Engineer: A cysteine sits amid the helical residues of this site. The target is a contact-dependent growth inhibition system immunity protein from Burkholderiales, and the binder is a 92-residue minibinder.

Target sequence: MLDFWGGSVMGVHRILRCLFSACLNQDFDLIFGTADDAIRAFFDHGSRDEVLAAIEEIRAIVNMNLQESEAQKLILEDLGSCYYYPADWPSAALWLNHVVGLLGG

Starting binder: SKEEKEAEELIKDLEENPEIYAKMLPIVIEALAKKAGVEVSYKEAEKVVKRVLKKLKNNPKVREKAVKIVAKGSGKSYEDLIEFLEIMAEAN

Backbone model:
């Protein structure tokens, strides 16, 4: 319980949480145009280490094989994405693998 | 309130992850400036963001002000973003 809520687990999805909450903020469409463009902006400016860490965090989430409702909560609430991927993608895994592709993975 | 709780969580996240946000927020600032027809370099945006993040960490009055500003909701324009950054940069 404490490790889940206590902040020591901040590093598990730390890069991805910062990426989604900053670049896929509530105004991402006005700022960047599309969610893909927001991710591309991160790829263009992020260090190689940060991009690789984001890819690794995404793949870890996909490998958890979460139920779709669990994945939605993780992505849209815990990681802070305001991009509502279920409108465009059949599953979190498909969208997240698409994001890996945008990051060169 | 919900807005205040969300603002507190955001400010806590900024304080706990300053090196990551120092890299990511300039991306957003540069994009907003471009939409407003203003050229702001990534390096200048990064410099401002780092100063603001340092103030958040080191100055409880600035932190309290930041929570209140975020809880009220910020505008989506370049002018609103610049106003926020100026307020934060000048806050005691």
């Amino acid at each position: 319980m404490l490790d889940f809520w206590g902040g020591s687990v901040m590093g598990v999805h730390r890069i991805l949480r910062c990426l989604f909450s900053a670049c896929l903020n509530q105004d991402f469409d006005l700022i960047f145009g599309t969610a893909d463009d927001a991710i591309r902006a991160f790829f263009d400016h992020g260090s190689r280490d940060e991009v690789l860490a984001a890819i690794e965090e995404i793949r870890a989430i996909v490998n958890m094989n979460l139920q779709e409702s669990e994945a939605q909560k993780l992505i849209l609430e815990d990681l802070g994405s305001c991009y509502y991927y279920p409108a465009d993608w059949p599953s979190a895994a498909l969208w997240l693998n698409h994001v890996v592709g945008l990051l060169g993975g | 309130s919900k807005e205040e709780k969300e603002a507190e969580e955001l400010i806590k996240d900024l304080e706990e992850n300053p090196e990551i946000y120092a890299k990511m927020l300039p991306i957003v600032i540069e994009a907003l400036a471009k939409k407003a027809g203003v050229e702001v370099s990534y390096k200048e945006a990064e410099k401002v963001v780092k100063r603001v993040l340092k103030k958040l960490k080191n100055n409880p009055k600035v932190r309290e002000k930041a929570v209140k500003i975020v809880a009220k909701g910020s505008g989506k324009s370049y002018e609103d973003l610049i106003e926020f950054l100026e307020i934060m940069a000048e806050a005691n």

How do they meet?

Analyst: Every structure and outcome here is a computed prediction, not an assay result. The binder's first helix lays N17, I20, Y21 and M24 around that cysteine, target C18, then continues past target F42, F32 and I31.

Engineer: What does E30G/K35M do in that helix?

Analyst: Predicted affinity is about unchanged. Binder position 30 loses its hydrogen bond to target H45, while M35 rests on target L30 and I31 as the lysine did. The hydrogen bond may be dispensable. The starting design remains the running best.

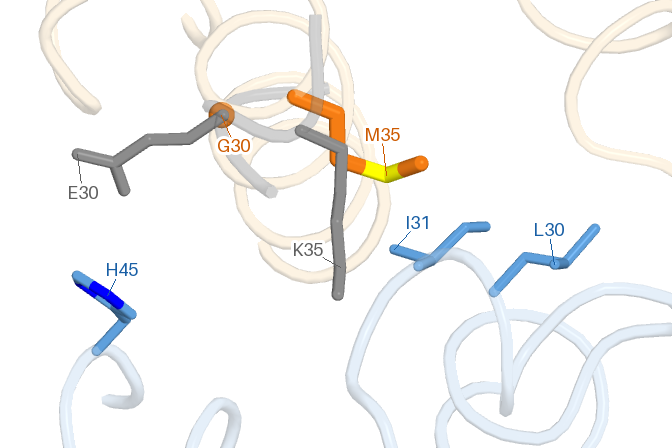
E30G/K35M beside target L30, I31 and H45, with old side chains gray, new ones orange and target residues blue. Each close-up shows one of several predicted models, with close polar atoms joined by dashes; the discussion ignores those that don't recur across predictions.

Engineer: And E19Y/Y21I?

Analyst: It is predicted to weaken binding. Binder E19 has no lasting contact, whereas Y21 lies against target C18. The mutant cannot be placed reliably, so losing that ring is only a possible cause.

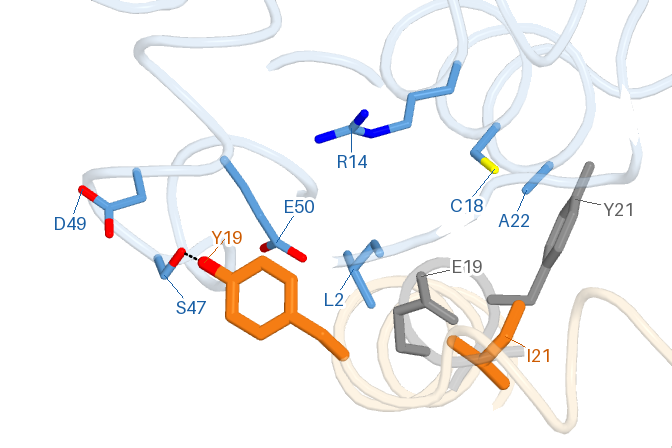
E19Y/Y21I with nearby target residues including R14, C18 and A22.

Engineer: What about N17G/Y42L?

Analyst: Predicted affinity is lower, and the binding mode is uncertain. Binder N17 hydrogen-bonds to target R14 and touches C18, and Y42, in the second helix, leans on target H45. Glycine cannot make that side-chain bond and tends to loosen helices, but either replacement could be responsible.

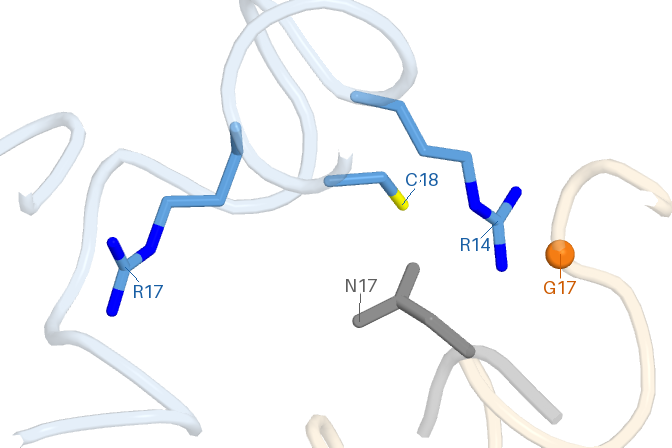
N17G near target R14, R17 and C18.

Engineer: How does I20F fare alone?

Analyst: The predicted effect is negative. Binder I20 nestles among target R14, I15 and C18, and with phenylalanine no dependable complex emerges. The ring may be too bulky for that space.

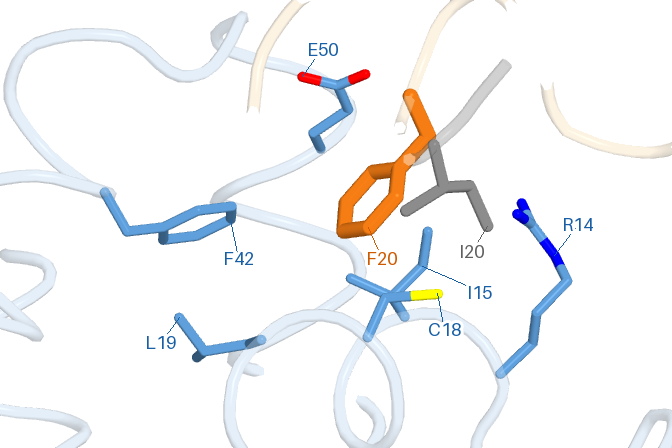
I20F among target residues including R14, I15 and C18.

Engineer: And I20L/I27S?

Analyst: This mutant has lower predicted affinity and no trustworthy placement. Leucine keeps position 20 aliphatic, but serine removes the hydrophobic bulk that binder I27 sets against target F32, A41, F42 and H45. That seems the likelier cause.

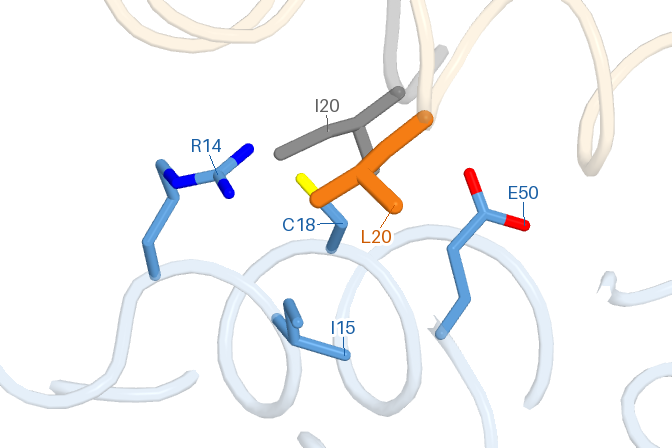
I20L beside target R14, I15, C18 and E50.

Engineer: What happens with I20W/Y21I?

Analyst: Binding is predicted to weaken, with the new contacts unresolved. Both binder positions normally cover target C18. Tryptophan could crowd the site, as inferred for phenylalanine, though Y21I may contribute.

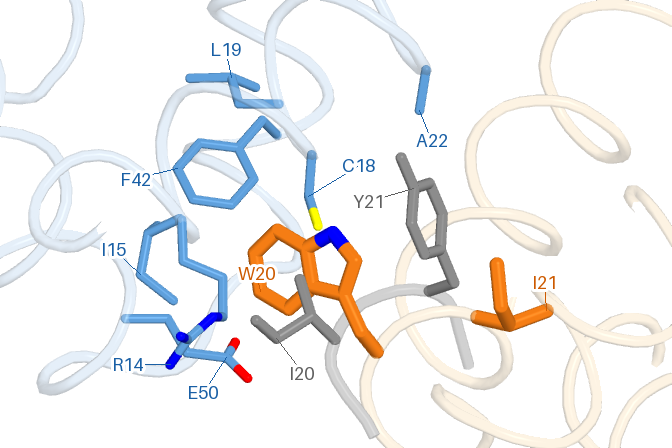
I20W/Y21I with target residues including I15, C18 and L19.

Engineer: And M24S/Y42W?

Analyst: Predicted affinity falls, and the model finds no convincing arrangement. Binder M24 reaches target C18, L19 and F42, a greasy patch that serine would probably leave unfilled. The larger ring at binder position 42 could also matter. The starting design is still the running best.

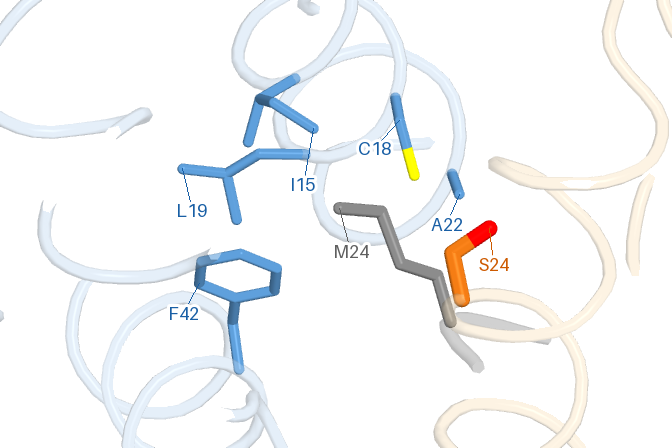
M24S facing target residues including C18, L19 and F42.

Engineer: What does E30H/K76P give?

Analyst: It is predicted to strengthen binding. Binder H30 packs against target H45 in place of the glutamate's hydrogen bond. In a binder loop, K76 has no regular partner, while P76 grazes target N25, Q26 and D27. Ring packing or a stiffer loop might help, but the two are not separated. This becomes the running best.

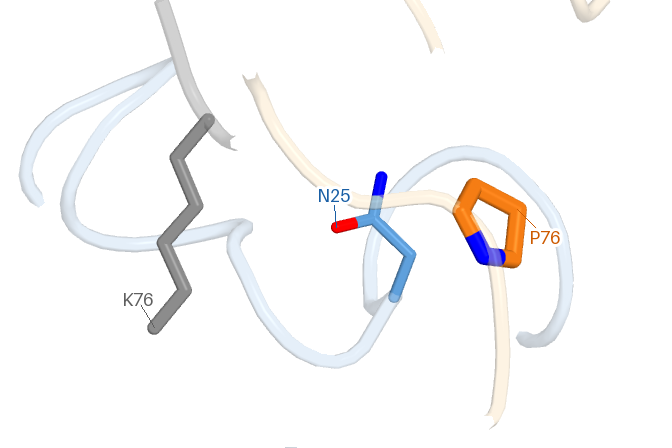
K76P near target N25, with the old binder laid onto the new pose.

Engineer: From there, Y78F/E79S in the fourth helix?

Analyst: Predicted affinity is higher. Binder position 78 trades a backbone hydrogen bond with target D27 for packing on S21 and A22. S79 hydrogen-bonds to D27, where E79 has no stable contact. Removing a negative charge near an aspartate plausibly helps, as may the ring's new seat. Both replacements carry forward.

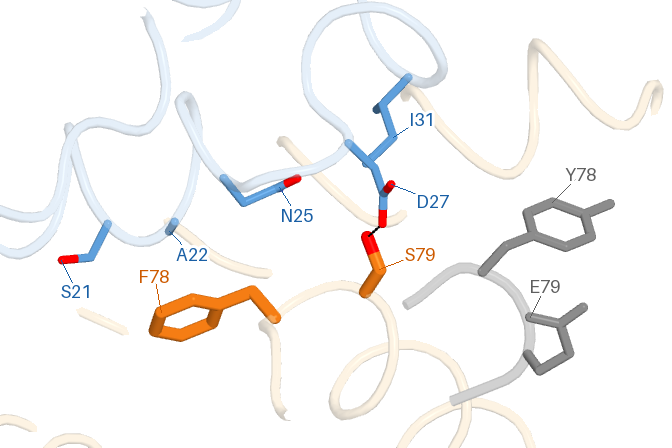
Y78F/E79S near target S21, A22 and D27, with the old binder laid onto the new pose.

Engineer: What about I20L/V28P?

Analyst: The predicted effect is positive. Binder L20 keeps the isoleucine's partners, target R14, I15 and C18. P28 stays on target I31 and F32 but leaves C23, which binder I27 picks up. Binder D13 and K35 also gain packing on target R17 and L30. Proline usually disrupts helices, so local repacking is only a tentative explanation. Leucine's fit here does point to I27S in the earlier pairing. This mutant is now the running best.

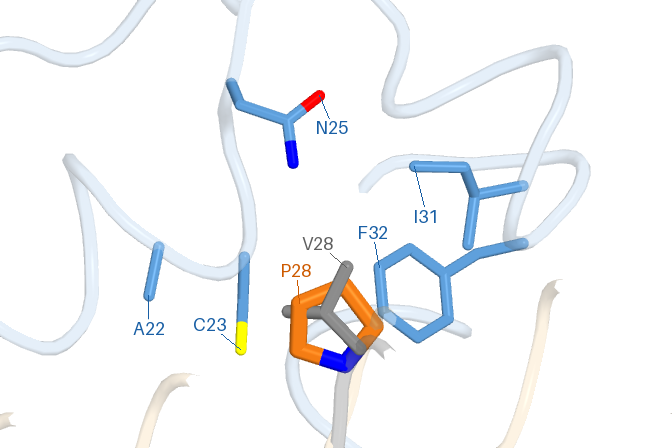
V28P beside target residues including C23, I31 and F32.

Engineer: And Y21W/P76K?

Analyst: The predicted effect is roughly neutral. Binder W21 covers target C18 as tyrosine does. Where P76 only brushes target Q26, K76 forms a backbone-to-backbone hydrogen bond with it and touches C82. Binder F78 moves from target S21 and A22 to D27 and I31, and D13 loses packing on R17. Gains and losses may cancel, and neither replacement is kept.

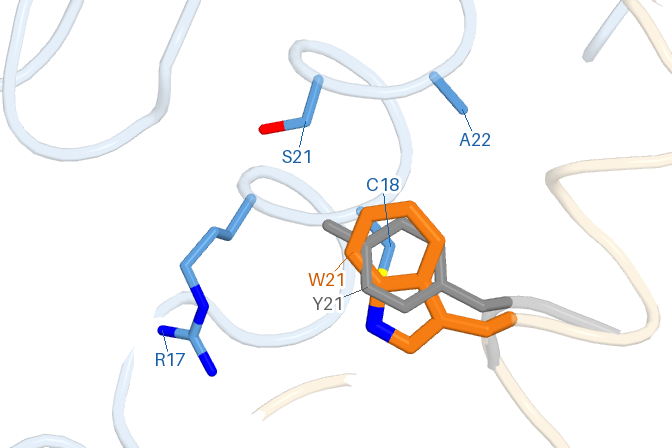
Y21W near target R17, C18, S21 and A22.

Engineer: How about P18A/P76K?

Analyst: Predicted affinity rises. Neither binder A18 nor K76 holds a contact, and binder D13 and F78 lose packing on target R17 and A22, so the contacts don't explain it. Alanine may suit the first helix better than P18, though that is not isolated. Both enter the running best, restoring the original lysine.

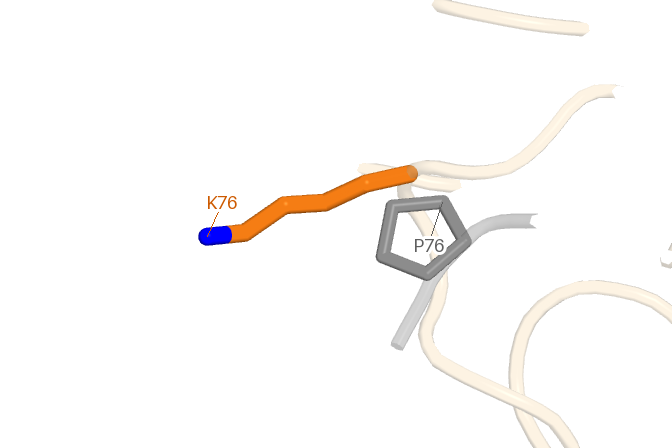
P76K, with no target residue close enough to be drawn.

Engineer: What does I27W/P28Y do?

Analyst: It is predicted to weaken binding greatly. Binder I27 fits against target C23, F32, A41 and F42, with P28 on I31 and F32. The mutant has no reliable pose, suggesting that neighboring large rings overfill this hydrophobic stretch.

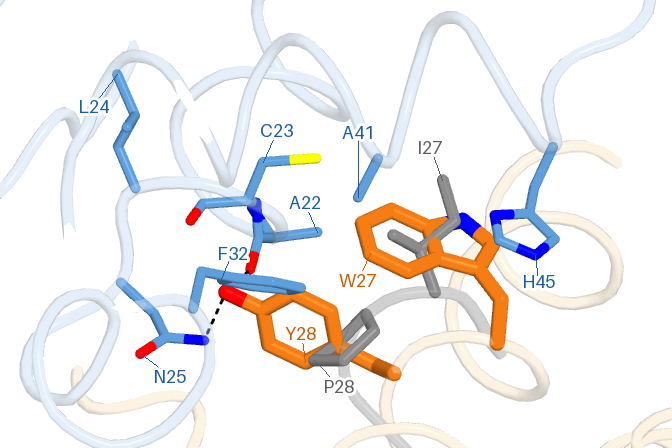
I27W/P28Y with target residues including C23, F32, A41 and H45.

Engineer: And D13N/Y42W?

Analyst: Predicted affinity is lower. Binder N13 still touches target R17 but, being neutral, cannot form the aspartate's salt bridge. W42 stays on target H45, yet binder H30 loses its contact there, and S79 loses contacts with target N25 and D27. Either the missing charge or the larger ring could account for it.

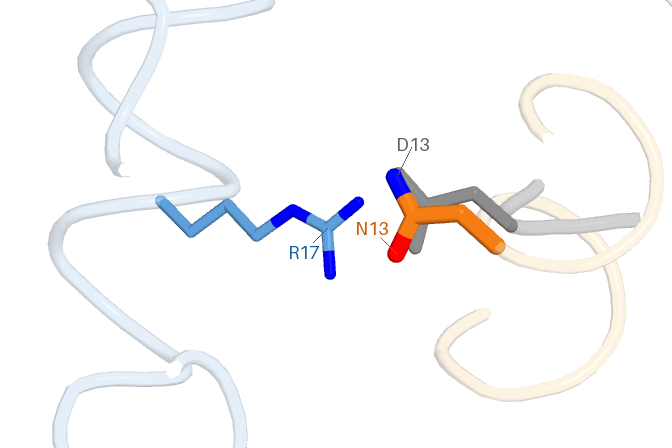
D13N beside target R17.

Engineer: What about S74G, in the loop?

Analyst: Predicted affinity is much higher. Binder S74 just skims target Q26, and G74 has no persistent contact. However, binder Y21 gains target S21, L25 gains A22, and S77 shifts its hydrogen bond to the backbone of Q26, while S79 loses its bond to D27. Glycine's backbone freedom may let the loop and first helix settle better. This becomes the running best.

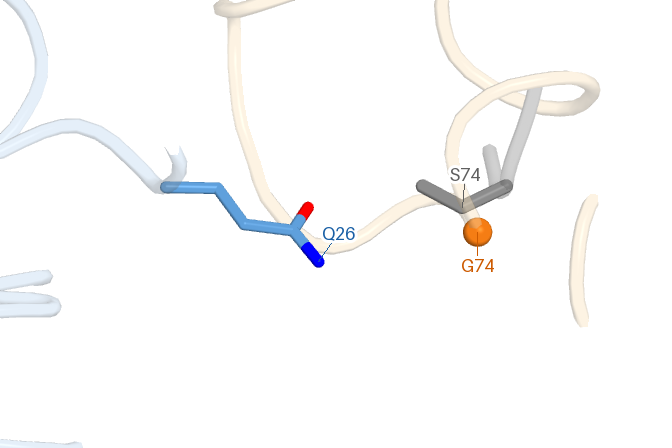
S74G near target Q26.

Engineer: And Y21W/L32F?

Analyst: The predicted effect is strongly negative. Binder W21 keeps target C18 and S21, and F32 keeps target I31, but the binder shifts. Its N17, L25 and K35 lose packing on target C18, A22 and I31 respectively, despite new contacts from binder K35 to L30 and F78 to D27. Since Y21W also appears in a neutral mutant, L32F is the stronger suspect, though the background differs.

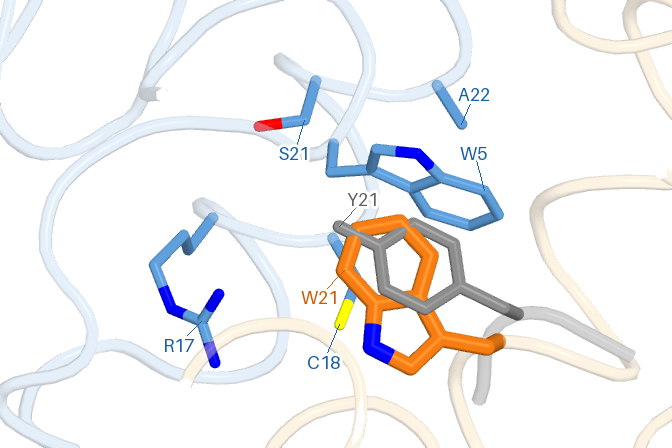
Y21W with target residues including C18, S21 and A22.

Engineer: Which design comes out best overall?

Analyst: The S74G mutant, which carries P18A/I20L/V28P/E30H/S74G/Y78F/E79S relative to the start. Its predicted affinity is much higher than the starting design's, and its interface is confidently modelled.

Final binder: SKEEKEAEELIKDLEENAELYAKMLPIPIHALAKKAGVEVSYKEAEKVVKRVLKKLKNNPKVREKAVKIVAKGGGKSFSDLIEFLEIMAEAN

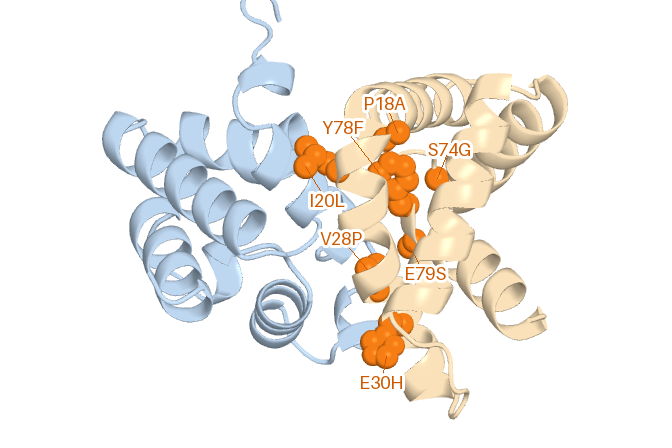
The whole final complex, with the target pale blue, the binder pale orange and side chains that differ from the start as orange spheres.

Engineer: So what does this target want from a binder?

Analyst: The predictions favor a helix with aliphatic side chains at binder positions 20, 24 and 27, covering target I15, C18, L19 and F42. They favor tyrosine at 21 over target C18, a compact residue at 28 and leucine at 32 against target I31. At the edges, the best design keeps an acid at 13 for target R17 and asparagine at 17 for R14, with H30 and Y42 on target H45. Near target Q26 and D27, the predictions favor glycine at 74, and F78 paired with a small, uncharged S79.

They disfavor an aromatic ring at 20. With less certainty, because the replacements come in pairs, they also disfavor large rings at 27, 28 or 32, serine at 24 or 27, isoleucine at 21 and tryptophan at 42.